# Nanobody variants against a Tomitella thiamine-binding protein

Target, thiamine-binding protein from Tomitella (possibly a single domain): MLFAFSVAPTVSAAEDGSVSEAVAAAIQVVRASGIPHRTDSMFTTLEGEWDECMAVVKRACEVVGEHSPRVSLVLKADLRPGRTGELDGKVERVERLLG

Starting nanobody, numbered sequentially along the chain: QVQLVESGGGLVQAGGSLRLSCAASGFTFDDYAMAWFRRAPGKEREFVAAIYPFNDLTFYTDSVKGRFTISRDHAKNTVSLQMNSLRPEDTAVYYCAAKELTVTGFTEERFAYWGQGTRVTVSA

Structure prediction before any mutation:
Amino acid sequence: MLFAFSVAPTVSAAEDGSVSEAVAAAIQVVRASGIPHRTDSMFTTLEGEWDECMAVVKRACEVVGEHSPRVSLVLKADLRPGRTGELDGKVERVERLLG
Amino acid sequence: QVQLVESGGGLVQAGGSLRLSCAASGFTFDDYAMAWFRRAPGKEREFVAAIYPFNDLTFYTDSVKGRFTISRDHAKNTVSLQMNSLRPEDTAVYYCAAKELTVTGFTEERFAYWGQGTRVTVSA
Repeated sequence: MLFAFSVAPTVSAAEDGSVSEAVAAAIQVVRASGIPHRTDSMFTTLEGEWDECMAVVKRACEVVGEHSPRVSLVLKADLRPGRTGELDGKVERVERLLG
Repeated sequence: QVQLVESGGGLVQAGGSLRLSCAASGFTFDDYAMAWFRRAPGKEREFVAAIYPFNDLTFYTDSVKGRFTISRDHAKNTVSLQMNSLRPEDTAVYYCAAKELTVTGFTEERFAYWGQGTRVTVSA
């Protein structure tokens, strides 16, 4: 299964430093989990089973919530049980088609 | 050599408590998620609880939530299962298991290492 998510605090621009700290803390939750992942400019994508991946997403939201009273989460999931190696396989497949 | 050794099993009356312990050796303890499984008489082995090395992230099967607590001691390389409010249906052989952090899911085949098991009997 793939879980692509983005979590951000919903604070005013006057707290830009706090925004950066909140996002960095959320990325560290993902890194510390050991779950296979890829982070791009907009999203962090986890590959794994529902319970473990969703627990990491929840913890990332909680950590951002330590910096802001309101938290925005965007999550997209590709629920394909038993599939692995999809983090790179989808990108490689598209790149091969684009040629 | 990887070894997982369970202890703490025994006979207890319903409503009682037991604490299981699992001593782990032969691998880097913080690179693995630890779990307890159980096998009741005539049944397949089922997941009970798991704990990850980061943030003490824990998971429980629904039938034990609020009654069982999994914990780990990084200094002693042990994982424990505190079992409270025990019921006759908790009677089983309890197994300690370990899986790599990069592997997700709590089915038996996900776990690379297993203990020999410790018997828990809960009398009515």

All structures and binding outcomes here are computed, and none has experimental support.

## F106Y

Binder F106, in CDR3, rests against target E52, and the edit adds a hydroxyl to its ring. For predicted binding, F106Y is harmful. The variant has no reliable pose, so contacts cannot explain the loss. The starting design remains the running best.

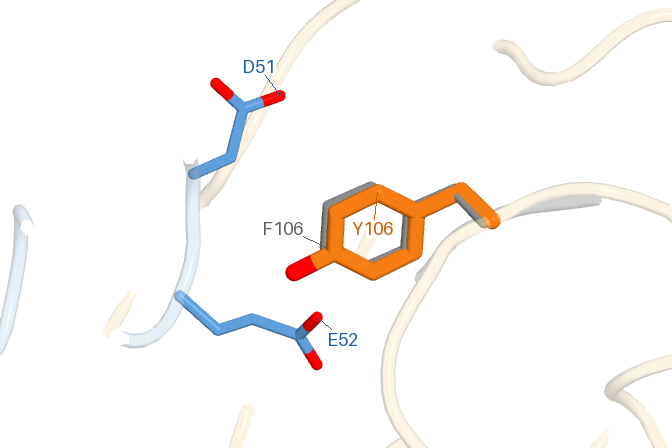
F106Y overlaid on the earlier pose near target D51 and E52, with the old side chain gray, the new one orange and target residues blue. Here and below, any dashes link polar atoms that lie close in one sampled model; the discussion ignores those that don't recur across predictions.

## F59Y

Binder F59, in CDR2, lies against D51, E52 and A55 on a target helix. The model reports impaired binding for F59Y. It cannot place the variant confidently, though a hydroxyl may be costly to bury here.

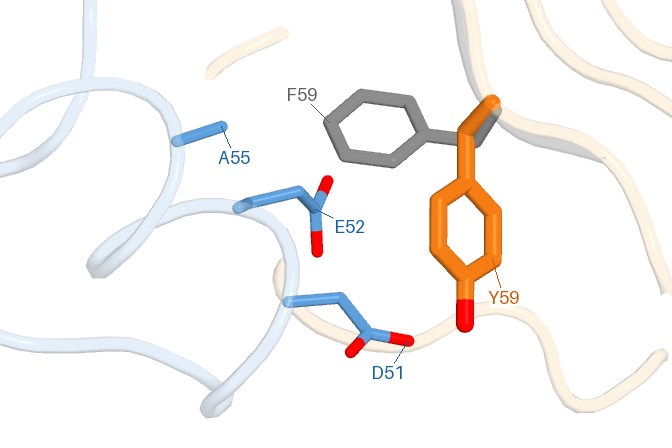
F59Y overlaid on the earlier pose beside target D51, E52 and A55.

## T102D and R110A

In CDR3, binder T102 grazes target G34 and P36, while binder R110 forms a salt bridge with target E49. Against the running best, T102D with R110A is predicted to be worse. No dependable pose emerges. Both edits make the binder more negative near an acidic surface, a plausible cost that cannot be assigned to either alone.

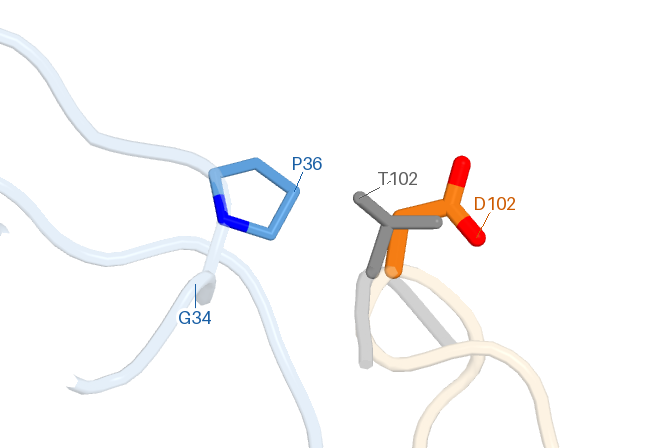
T102D overlaid on the earlier pose near target G34 and P36.

## F59I

A branched aliphatic chain replaces the binder ring that covers target D51, E52 and A55. For modelled binding, F59I is detrimental. Its placement is uncertain, but together with F59Y it suggests that this patch prefers a flat, nonpolar ring.

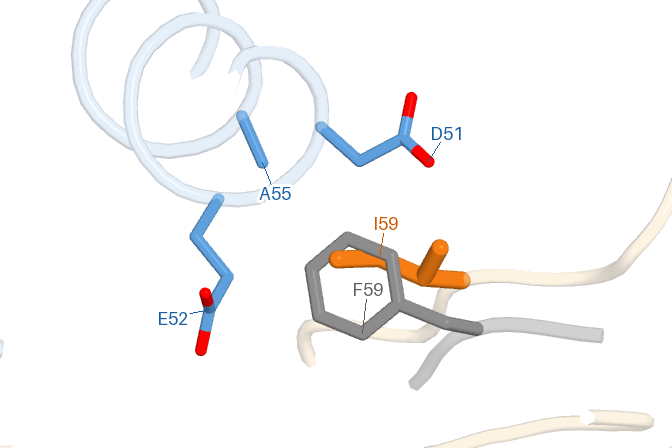
F59I beside target D51, E52 and A55.

## F54L and N55Q

In CDR2, binder F54 contacts target A32 and S33, and binder N55 just reaches target R59. The model reports improved binding for F54L with N55Q, and both edits carry forward.

Binder L54 keeps only the contact with target A32, binder Q55 has no steady partner, and binder T102 now meets target P36. Less bulk at binder position 54 may let the loops settle better, although the edits are not separated.

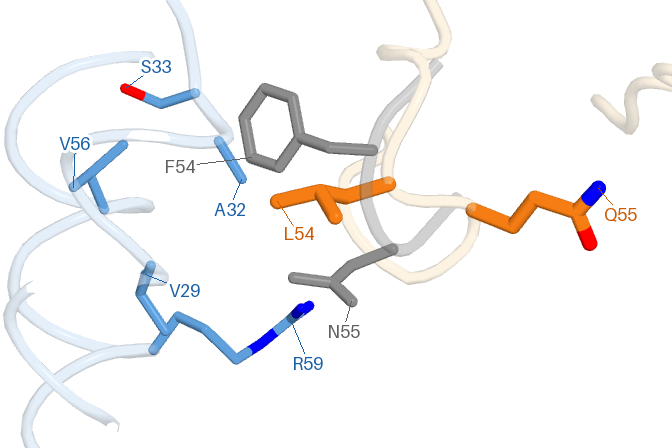
F54L and N55Q with target V29, A32, S33, V56 and R59.

## Y52F and K99R

Binder Y52 leans on target E52 and hydrogen-bonds to it, while binder K99 forms a salt bridge with the same glutamate. Relative to the running best, Y52F with K99R is predicted to be far worse. There is no trustworthy pose. Phenylalanine lacks the hydrogen-bonding hydroxyl, a likely cost, but this pair alone cannot clear K99R.

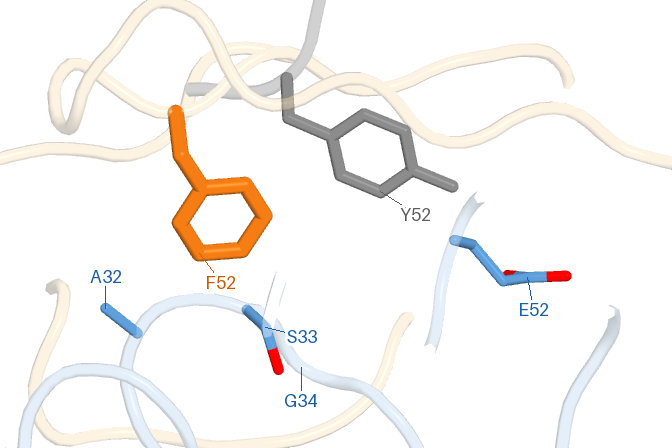
Y52F with target A32, S33, G34 and E52.

## L54A and K99R

Binder L54 touches target A32, and binder K99 pairs with target E52. For predicted binding, L54A with K99R is beneficial, and this variant becomes the running best.

Both new residues keep those contacts. Binder Y52 gains packing against target S33 and I35, and binder Q55 against target V29, perhaps because alanine lets CDR2 approach more closely. Neither edit earns sole credit, but the tolerance of K99R points to Y52F as the previous variant's problem.

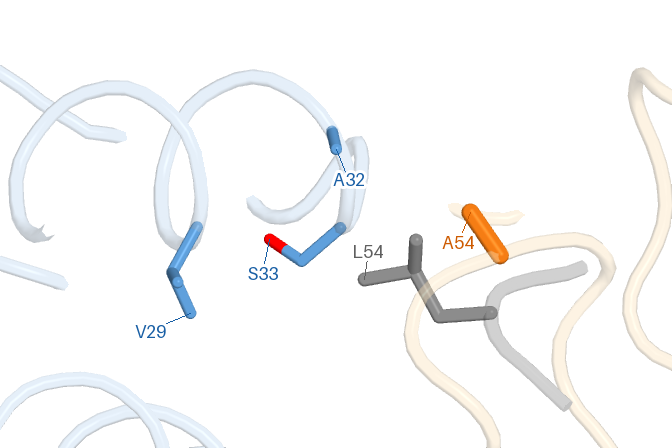
L54A with target V29, A32 and S33.

## Y52D

Binder Y52 now contacts target S33, I35 and E52, still hydrogen-bonding to the glutamate. The model reports severely impaired binding for Y52D and finds no convincing pose. Aspartate is probably too short to keep the packing, and it puts a negative charge beside another.

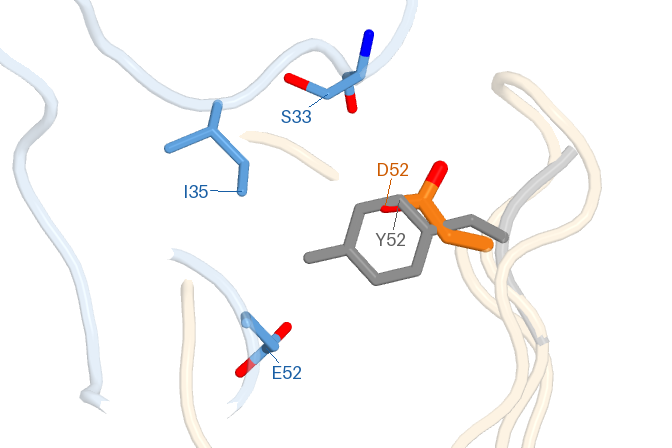
Y52D overlaid on the earlier pose near target S33, I35 and E52.

## Y52R

The same binder tyrosine, lying against target S33, I35 and E52, becomes arginine. Against the running best, Y52R is predicted to be better, and it carries forward.

Binder R52 forms a salt bridge with target E52, hydrogen-bonds to the backbone of target S33, and packs against target I35 and E52. Binder Q55 gains packing and a hydrogen bond with target R59, and binder L57 gains contact with target A55. Packing is lost between binder Q55 and target A32, and between binder L101 and target G34. Arginine likely suits the site because it preserves reach and hydrogen-bond donation while adding a complementary charge.

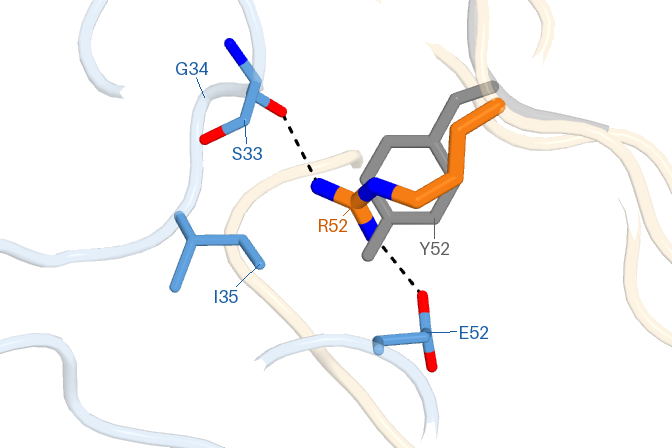
Y52R with target S33, G34, I35 and E52.

## L101Y and V103W

In CDR3, binder L101 skims target S33, G34 and I35, and binder V103 lightly brushes target E52. For predicted binding, L101Y with V103W is very harmful. No reliable structure results. Either aromatic ring might crowd the interface or reshape the loop, since light contact need not mean spare room.

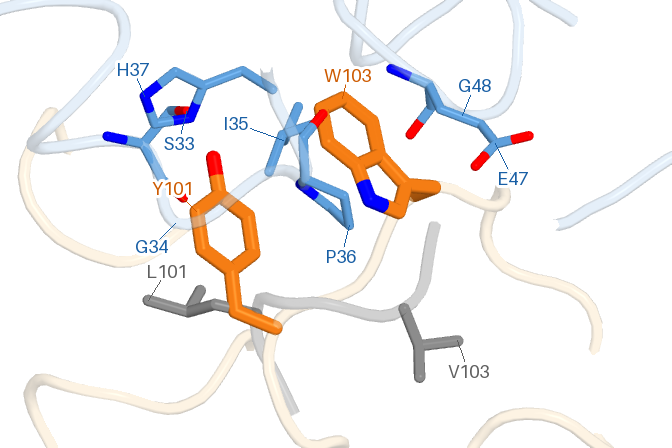
L101Y and V103W overlaid on the earlier pose near target S33 through H37, E47 and G48.

## F59H and R99S

Binder F59 covers target D51, E52 and A55, and binder R99 forms a salt bridge with target E52. The model reports greatly impaired binding for F59H with R99S. The pose is unresolved, and a more polar ring, the missing positive charge, or both could be responsible.

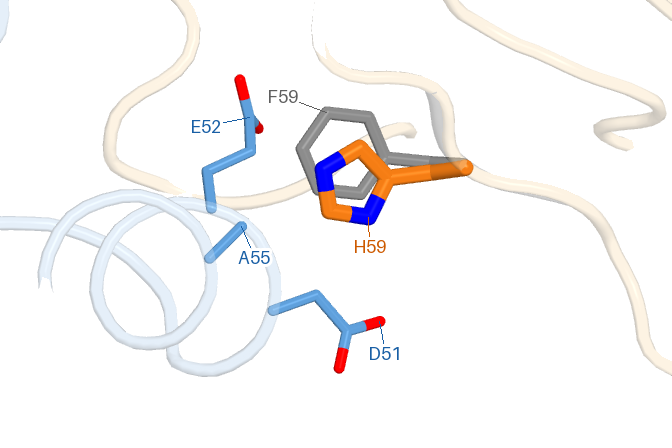
F59H overlaid on the earlier pose beside target D51, E52 and A55.

## L57I and T104S

Binder L57 sits on target A55, V56 and R59. Binder T104 nestles among target I35, G48, E49 and E52, hydrogen-bonding to the E49 backbone. Compared with the running best, L57I with T104S is predicted to be worse.

Binder I57 only grazes target A55 and V56. Binder S104 keeps the hydrogen bond but loses packing against target I35 and E52. Binder A54 and Q55 release target A32 and R59 respectively, while binder L101 regains target G34. Both edits seem to loosen the fit, one by moving a branch and the other by removing a methyl group.

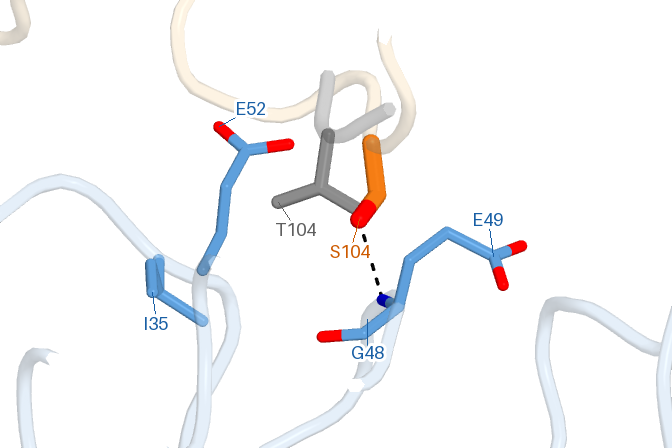
T104S with target I35, G48, E49 and E52.

## R52W

Binder R52 links the target's S33 backbone, I35 and E52. For computed binding, R52W is strongly detrimental. The variant cannot be placed with confidence. Tryptophan is uncharged, and its rigid ring probably cannot aim a donor at target E52 as tyrosine and arginine do.

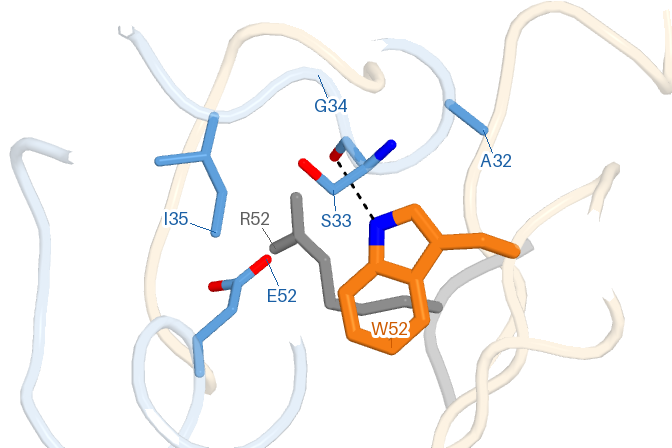
R52W with target A32, S33, G34, I35 and E52.

## L57H and R99S

Binder L57 packs against target A55, V56 and R59, while binder R99 pairs with target E52. The model reports sharply impaired binding for L57H with R99S, without a credible pose. Both variants containing R99S fall far, which suggests that its salt bridge matters, though histidine may also suit leucine's largely nonpolar patch poorly.

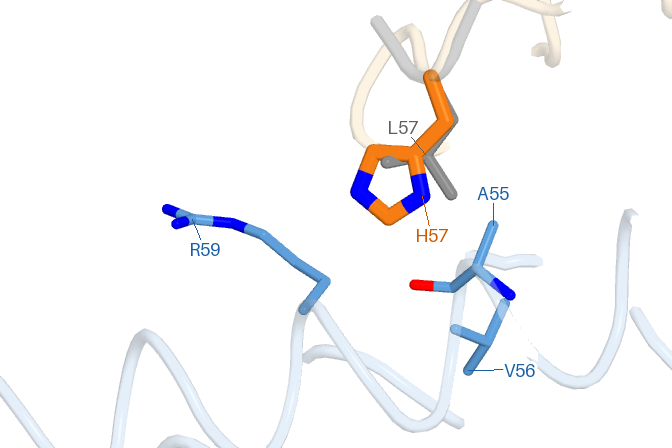
L57H overlaid on the earlier pose near target A55, V56 and R59.

## Q55I

Binder Q55 touches target V29 and R59 and hydrogen-bonds to the latter. Q55I is predicted to be about equivalent to the running best and is not carried forward. Binder I55 contacts target S33 and uses its own backbone to hydrogen-bond to target R59, while binder A54 loses target A32. The gains and losses appear to cancel.

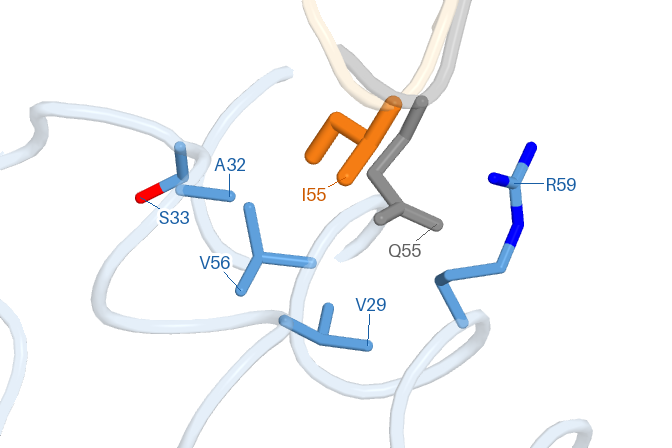
Q55I with target V29, A32, S33, V56 and R59.

## L101Q and T104S

Binder L101 makes faint contact with target S33, G34 and I35. Binder T104 fits against target I35, G48, E49 and E52 and hydrogen-bonds to the E49 backbone. Against the running best, L101Q with T104S is predicted to be worse.

Binder Q101 meets target G34. Binder S104 keeps the backbone bond and adds a hydrogen bond to target E52, but again loses packing against target I35 and E52. Binder Q55 trades target R59 for a hydrogen bond to the target V29 backbone, and binder A54 leaves target A32. The repeated pattern implicates threonine's methyl group, although T104S is never tested alone.

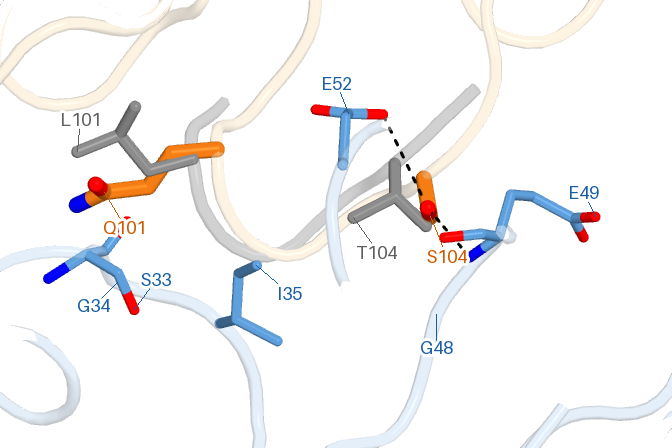
L101Q and T104S with target S33, G34, I35, G48, E49 and E52.

## F54A, N55Q, K99R and Y52R together

The best design overall carries these edits relative to the start. Its predicted binding is far better, and its modelled interface is moderately confident.

Final sequence: QVQLVESGGGLVQAGGSLRLSCAASGFTFDDYAMAWFRRAPGKEREFVAAIRPAQDLTFYTDSVKGRFTISRDHAKNTVSLQMNSLRPEDTAVYYCAARELTVTGFTEERFAYWGQGTRVTVSA

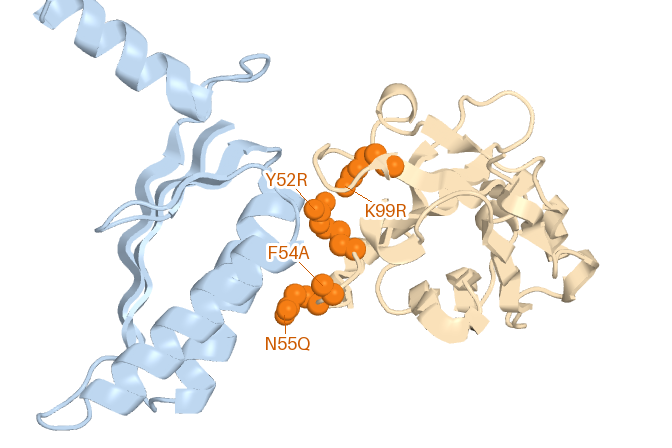
The final complex, with the target pale blue, the binder pale orange and side chains that differ from the start as orange spheres.

The predictions favor a binder that surrounds target E52 with positive charge and hydrogen-bond donors. Binder R52 and R99 supply salt bridges, the binder G105 backbone adds a hydrogen bond, and binder F106 packs alongside. Nearby, binder R110 pairs with target E49. The clearest evidence is at binder position 52, where arginine outranks tyrosine, and aspartate and tryptophan fall far behind.

Around that center, the predictions favor close packing from the binder: phenylalanine at 59 and 106 and, judging from paired edits, leucine at 57, threonine at 104 and a small residue at 54. Binder position 55 accepts glutamine or isoleucine. The binder changes they disfavor are added negative charge, hydroxyls on the rings at 59 and 106, combinations that remove the positive charge at 99 or 110, and bulky aromatics placed together at 101 and 103.